Researcher: The target is a SnoaL-like domain-containing protein from Actinomycetota.

Target sequence: MRTDNAVPARDARSADSRFSPTPFPLGELSEAFEVFEATVAQIAAEAHSDRAAGPAAWARFADLFTPDADYIEHALGTMHGREEIRPWIVKTMTRFPGDHMVAFPNLWTVFDAPTGRVIFEVDNPMCDPGDGSVITATNISIVTYAGDGLWQCEEDVYNPMEFGAAAMRWCDRARELGTLDDDAAQWASTFGRAFRG

Starting antibody Fv, with heavy (HC) and light (LC) chains each numbered sequentially: VH: EVQLVESGGGLVQPGGSLRLSCAASGFSIFFYDIHWVRQAPGKGLEWVAYILTFQRLISYADSVKGRFTISADTSKNTAYLQMNSLRAEDTAVYYCARDGPELVGYFAYWGQGTLVTVSS VL: DIQMTQSPSSLSASVGDRVTITCRASQSIGNYLAWYQQKPGKAPKLLIYSASSLQSGVPSRFSGSRSGTDFTLTISSLQPEDFATYYCQQSVRYTLRATFGQGTKVEIK

Modeller: All structures and effects here are computed, and none is measured by experiment.

Researcher: The first step is HC S28N, in CDR-H1, where the serine has no steady contact with the target. What happens?

Modeller: The mutation is predicted to boost binding. The asparagine hydrogen-bonds to the target's E84, probably thanks to its longer reach, although HC E102 leaves the target's A56 and A59. This becomes the working design.

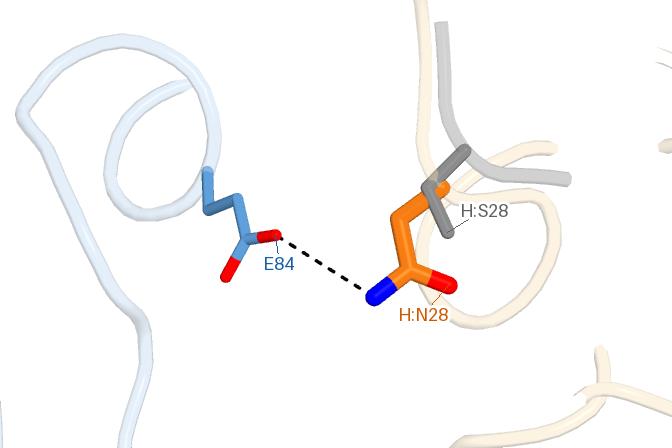
HC S28N beside target E84, with the old side chain gray, the new one orange and target residues blue. Each close-up shows one of several predicted models, with close polar atoms joined by dashes; the text follows the consensus of the predictions, so the two can differ.

Researcher: What about HC F30R with LC R93Y? The phenylalanine rests on target L76, and the CDR-L3 arginine sits near the like-charged target R51.

Modeller: Predicted affinity falls, so neither is kept. HC R30 hydrogen-bonds to the target's L76 backbone, and LC Y93 lies against its P55 and T94. These contacts don't explain the drop.

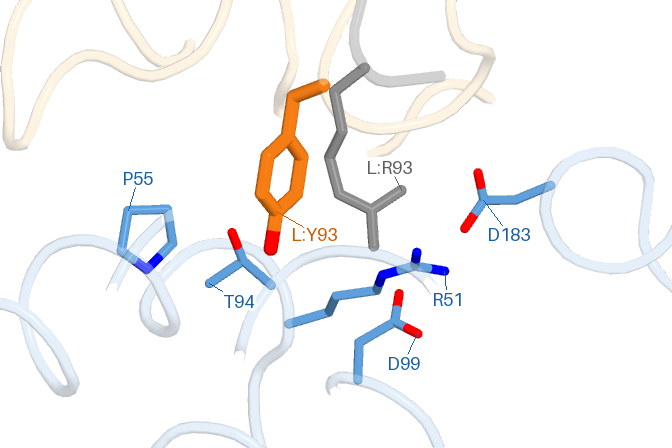
LC R93Y with target R51, P55 and T94.

Researcher: Next come HC F31Y, D33N and L52Y, with LC L96R. On the target, the phenylalanine touches M79, E84, P87 and W88, the aspartate forms salt bridges with K91 and R95, and the leucines meet K91 and Q186, respectively.

Modeller: The modelled interaction gets much weaker, and the set is dropped. No reliable pose emerges. Removing the negative charge beside two basic residues is a plausible cause, but any of the four could contribute.

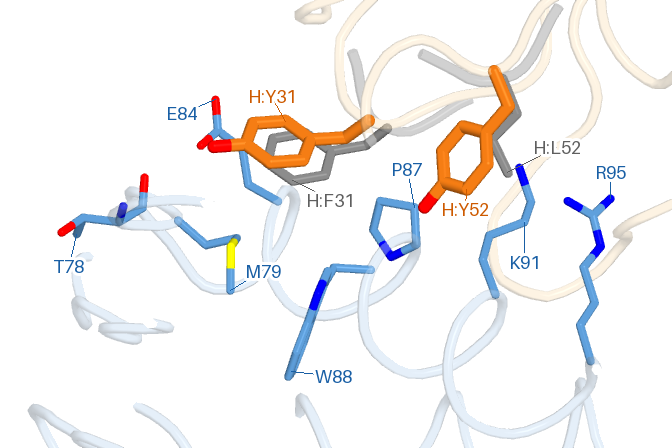
HC F31Y and L52Y overlaid on the earlier pose, near target W88, K91 and R95.

Researcher: And LC R93Y alone, replacing that arginine near target R51?

Modeller: It is predicted to diminish binding sharply and is rejected. The tyrosine touches the target's T94 and R95, hydrogen-bonding to the latter, while HC Q55 loses its hydrogen bond to target K91. That exchange hardly accounts for so large a loss.

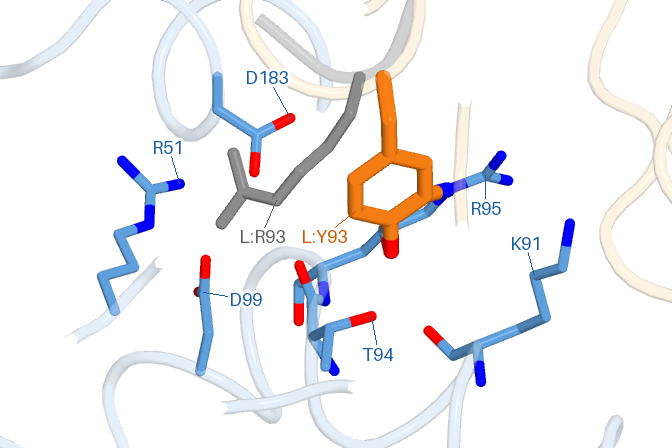
LC R93Y with target R51, T94 and R95.

Researcher: Suppose LC R93S accompanies HC Q55E. That CDR-H2 glutamine leans on target K91 and hydrogen-bonds to its backbone.

Modeller: Predicted affinity falls steeply, so the working design stays. The serine finds no steady partner, and the glutamate only grazes the target's T92, R95 and F191. Glutamate cannot donate a hydrogen bond to a backbone carbonyl, which may be part of the cost.

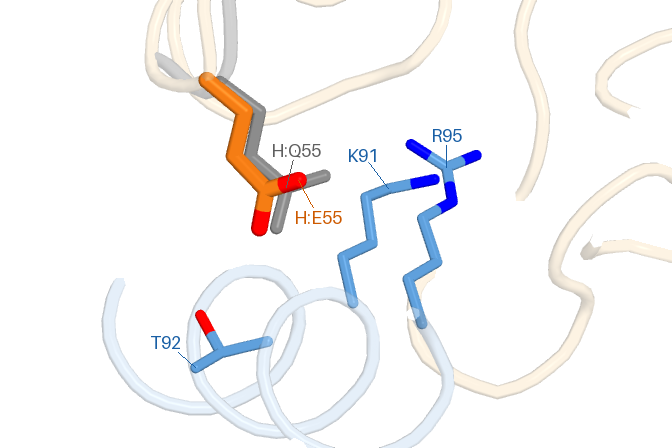
HC Q55E with target K91, T92 and R95.

Researcher: How does HC F30R fare with HC F31L? The first phenylalanine touches target L76, the second target M79, E84, P87 and W88.

Modeller: The modelled interaction gets stronger, and both are carried forward. The arginine hydrogen-bonds to the target's L76 backbone, and the leucine keeps all its predecessor's partners but M79. LC Y32 and LC Y94 reach target A52 and D183, while HC N28 loses its hydrogen bond. A smaller hydrophobic residue may let the antibody settle better, though neither mutation is isolated.

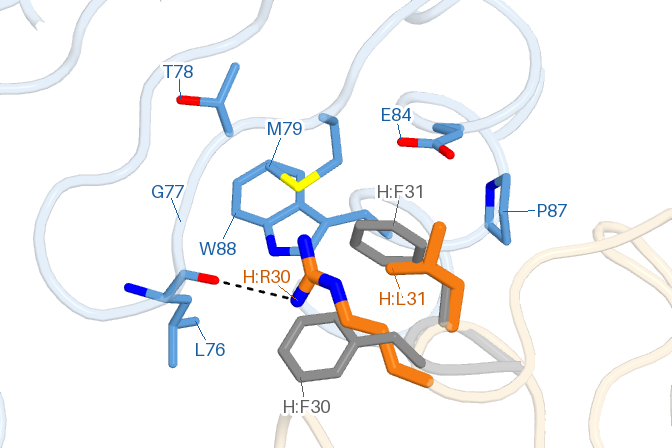
HC F31L and F30R with target L76, M79, E84, P87 and W88.

Researcher: Consider HC L31N, L52E and F54L, with LC Y94K. In order, the old residues contact the target at E84, P87 and W88; at K91; at L76, W88 and K91; and at R51 and D183.

Modeller: Together they are predicted to diminish binding greatly, and they are discarded. The pose is too uncertain to read. Two leucines turning polar could spoil the hydrophobic packing, and the lysine might repel target R51.

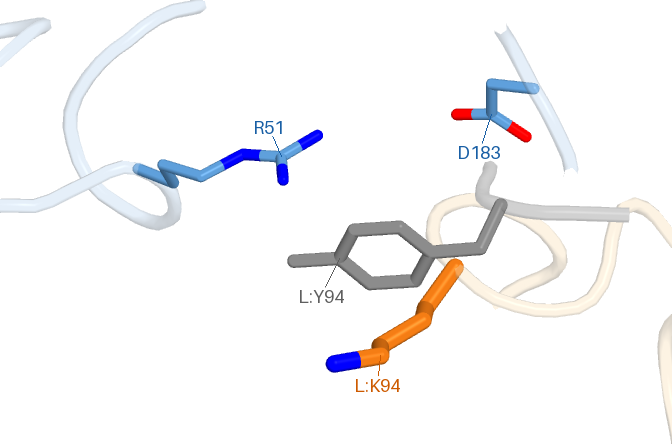
LC Y94K with target R51 and D183.

Researcher: What of HC F54I, L57I and E102D, with LC Y32E? The old residues touch the target at L76, W88 and K91; at R95 and F191; at A59; and at A52, respectively.

Modeller: Predicted affinity holds about level, and none is adopted. LC E32 forms a salt bridge with target R51. HC I54 gives up target K91, HC I57 gives up target R95, and HC D102 makes only glancing contact. Gains and losses may cancel.

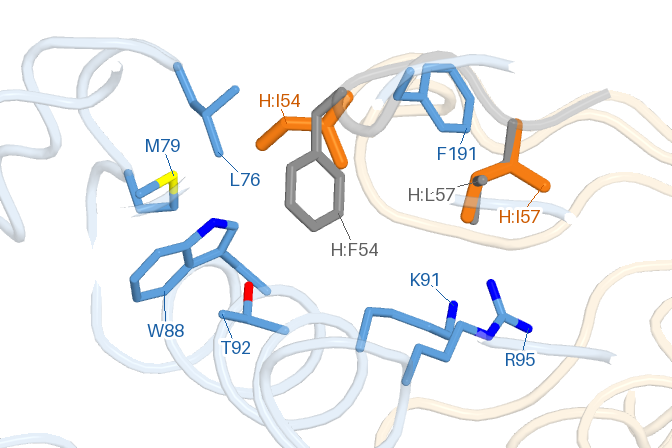
HC F54I and L57I with target L76, W88, K91, R95 and F191.

Researcher: Now take HC Y50F, L57I and D99H, with LC Y94Q. HC Y50 brushes target R95, and HC D99, in CDR-H3, forms a salt bridge with target K91. The leucine meets target R95 and F191, and LC Y94 target R51 and D183.

Modeller: The modelled interaction gets far weaker, so these are left behind. The antibody cannot be placed with confidence. Histidine would forfeit the charge pairing with target K91, a likely but unisolated cause.

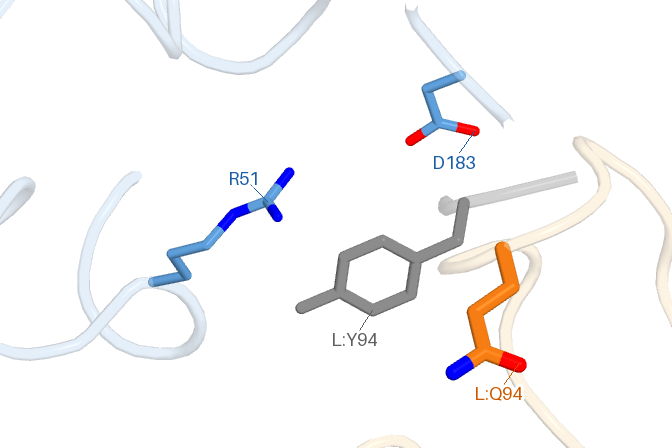
LC Y94Q overlaid on the earlier pose, beside target R51 and D183.

Researcher: And HC D33W, F54L and P101S, with LC R93K? The aspartate pairs with target K91 and R95, and the phenylalanine covers target L76, W88 and K91. The proline meets target R86 and P87, and the arginine now touches target P55.

Modeller: A large fall in predicted affinity rules them out. There is no trustworthy pose. Tryptophan puts uncharged bulk where two salt bridges were, and losing the proline may loosen CDR-H3.

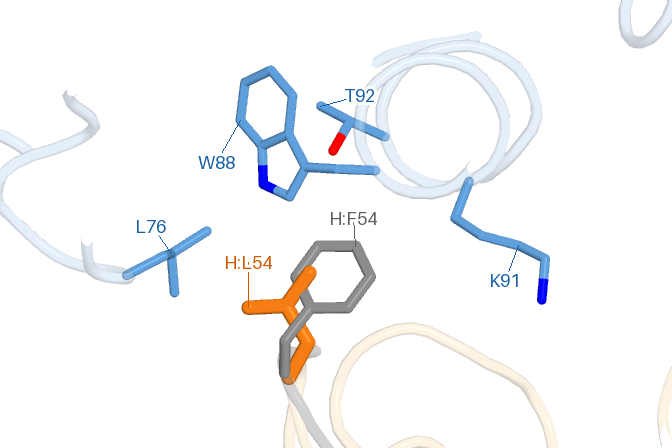
HC F54L overlaid on the earlier pose, with target L76, W88 and K91.

Researcher: What follows from HC I29L, Q55M and R56G, with LC R93Y? The isoleucine has no steady contact, and the glutamine hydrogen-bonds to the target's K91 backbone. The HC arginine touches target F191, and the LC arginine target P55.

Modeller: These are predicted to boost binding, and all join the working design. HC M55 lies along the target's K91, T92 and R95, plausibly suiting their nonpolar portions. HC L29 still has no partner, and HC G56 scarcely reaches target F191. LC Y93 contacts target P55 and T94 and hydrogen-bonds to the target's R51 backbone. Since that tyrosine was unfavorable alone, it either depends on its surroundings or is offset by the others.

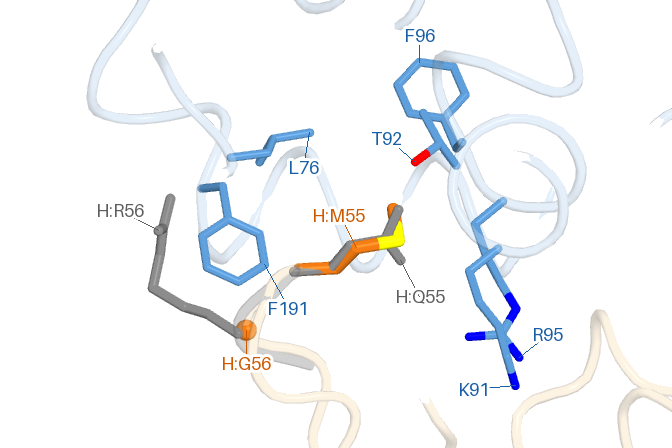
HC Q55M and R56G with target K91, T92, R95 and F191.

Researcher: Then HC D33Y, L52Q and F54M, with LC Y32D? The three HC residues all contact target K91, the aspartate also target R95, and the phenylalanine also target L76 and W88. The tyrosine rests on target A52.

Modeller: The modelled interaction gets much weaker, and nothing is retained. No dependable pose is found, perhaps because target K91 loses a charge partner while two packing partners change.

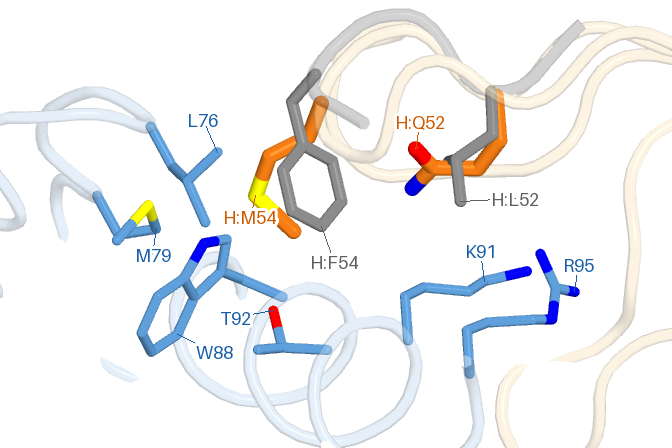
HC F54M and L52Q overlaid on the earlier pose, with target L76, W88 and K91.

Researcher: How about HC L57D with LC Y32E? The leucine sits against target R95 and F191, the tyrosine against target A52.

Modeller: Predicted affinity is essentially unchanged, as is the working design. The aspartate forms a salt bridge with target R95, while the glutamate only skims target A52. The new charge pair may merely repay the lost packing.

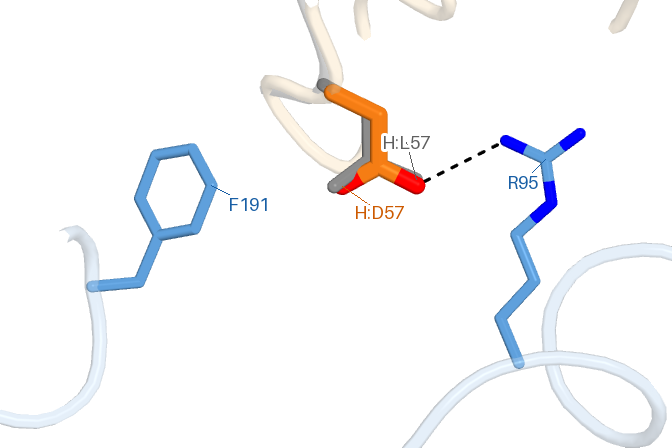
HC L57D with target R95 and F191.

Researcher: And the same HC L57D with HC N28F, where the asparagine now just grazes target E84?

Modeller: That pair is predicted to diminish binding substantially and is set aside. The salt bridge forms again, the phenylalanine presses on target E84, and HC L31 loses a regained contact with target M79. A hydrophobic ring may suit that acidic spot poorly, though the LC glutamate is also absent this time.

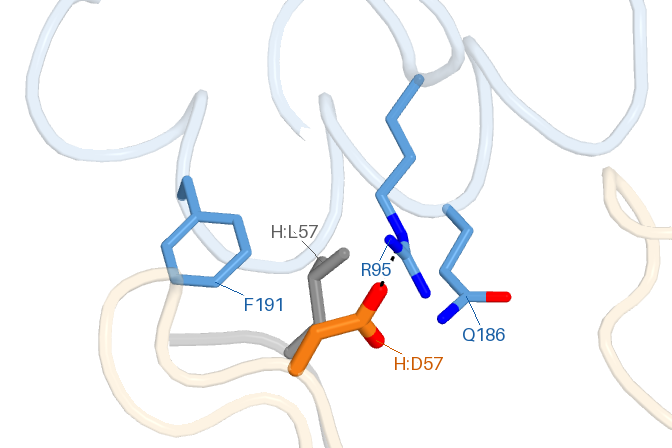
HC L57D with target R95, Q186 and F191.

Researcher: What if HC N28G, at that light contact with target E84, comes with HC D33N, at the salt bridges to target K91 and R95?

Modeller: Predicted affinity falls a long way, and both are dropped. The pose is unresolved. Asparagine keeps roughly the aspartate's shape, suggesting that the charge matters, although the glycine could also unsettle the loop.

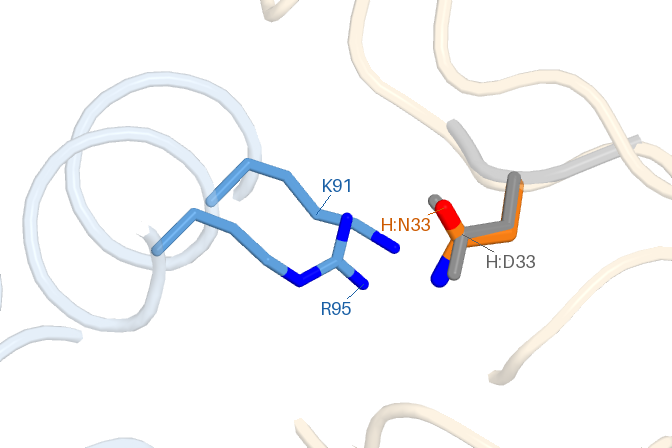
HC D33N overlaid on the earlier pose, facing target K91 and R95.

Researcher: Take HC N28F, D33S and G56R, with LC Y32K. The asparagine and glycine brush target E84 and F191, respectively. The aspartate pairs with target K91 and R95, and the tyrosine touches target A52.

Modeller: Here the modelled interaction gets far weaker, so the working design stands. No convincing pose appears. Removing an acid and adding two bases probably suits this positively charged surface badly.

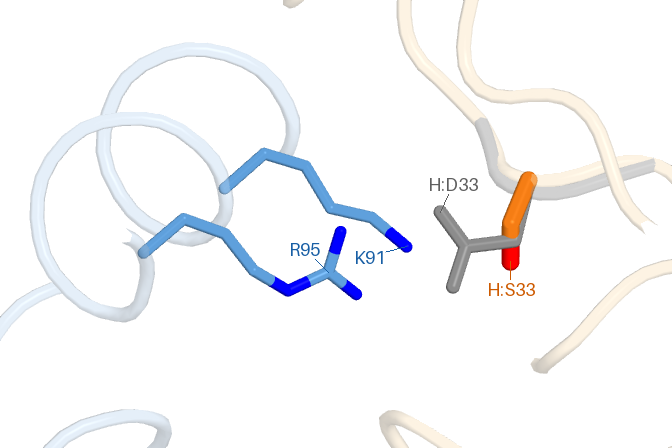
HC D33S overlaid on the earlier pose, facing target K91 and R95.

Researcher: What does LC A98Y do? This CDR-L3 alanine has no steady contact.

Modeller: Predicted affinity rises, and the mutation is kept. The tyrosine only brushes target R95, but the HC I58 backbone gains a hydrogen bond to target Q186. The benefit may be indirect, with the larger side chain repositioning nearby loops.

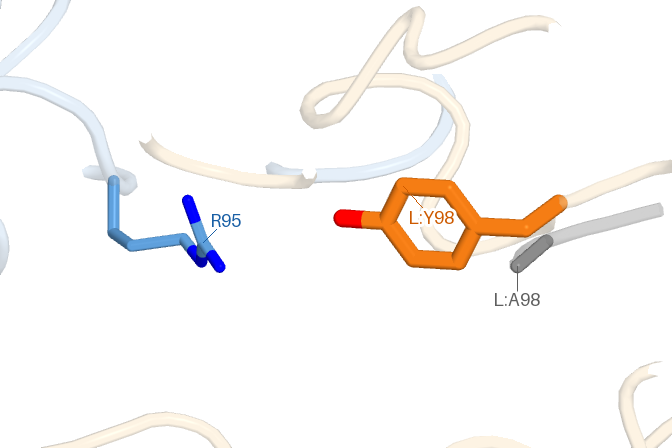
LC A98Y beside target R95.

Researcher: Which design is best overall?

Modeller: This last one, with a confidently modelled interface and far stronger predicted binding than the start. It carries HC S28N, I29L, F30R, F31L, Q55M and R56G, and LC R93Y and A98Y.

Final sequences: VH: EVQLVESGGGLVQPGGSLRLSCAASGFNLRLYDIHWVRQAPGKGLEWVAYILTFMGLISYADSVKGRFTISADTSKNTAYLQMNSLRAEDTAVYYCARDGPELVGYFAYWGQGTLVTVSS VL: DIQMTQSPSSLSASVGDRVTITCRASQSIGNYLAWYQQKPGKAPKLLIYSASSLQSGVPSRFSGSRSGTDFTLTISSLQPEDFATYYCQQSVYYTLRYTFGQGTKVEIK

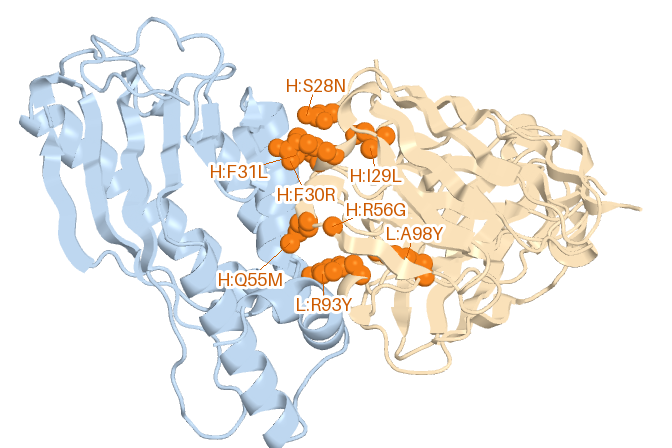
The final complex, with the target pale blue, the antibody pale orange and the side chains that differ from the start as orange spheres.

Researcher: So what does this target want from a binder?

Modeller: The predictions favor acids at HC 33 and HC 99, both facing target K91, with the first also reaching target R95. Every variant that replaces either loses a reliable pose, though always alongside other mutations.

Around them, the predictions favor hydrophobic side chains: leucine at HC 31 on the target's P87 and W88, leucine at HC 52 and methionine at HC 55 along its K91, and phenylalanine at HC 54 against its L76 and W88. At the edges, the best design has arginine at HC 30 bonding to the target's backbone and tyrosines at LC 32, 93 and 94 along its stretch from R51 to P55. Only asparagine at HC 28 and tyrosine at LC 98 show a predicted benefit on their own.

The predictions argue against neutralizing the two acids, making the central hydrophobic residues polar, or trading packing for a peripheral salt bridge, which brings no net gain in the combinations tried.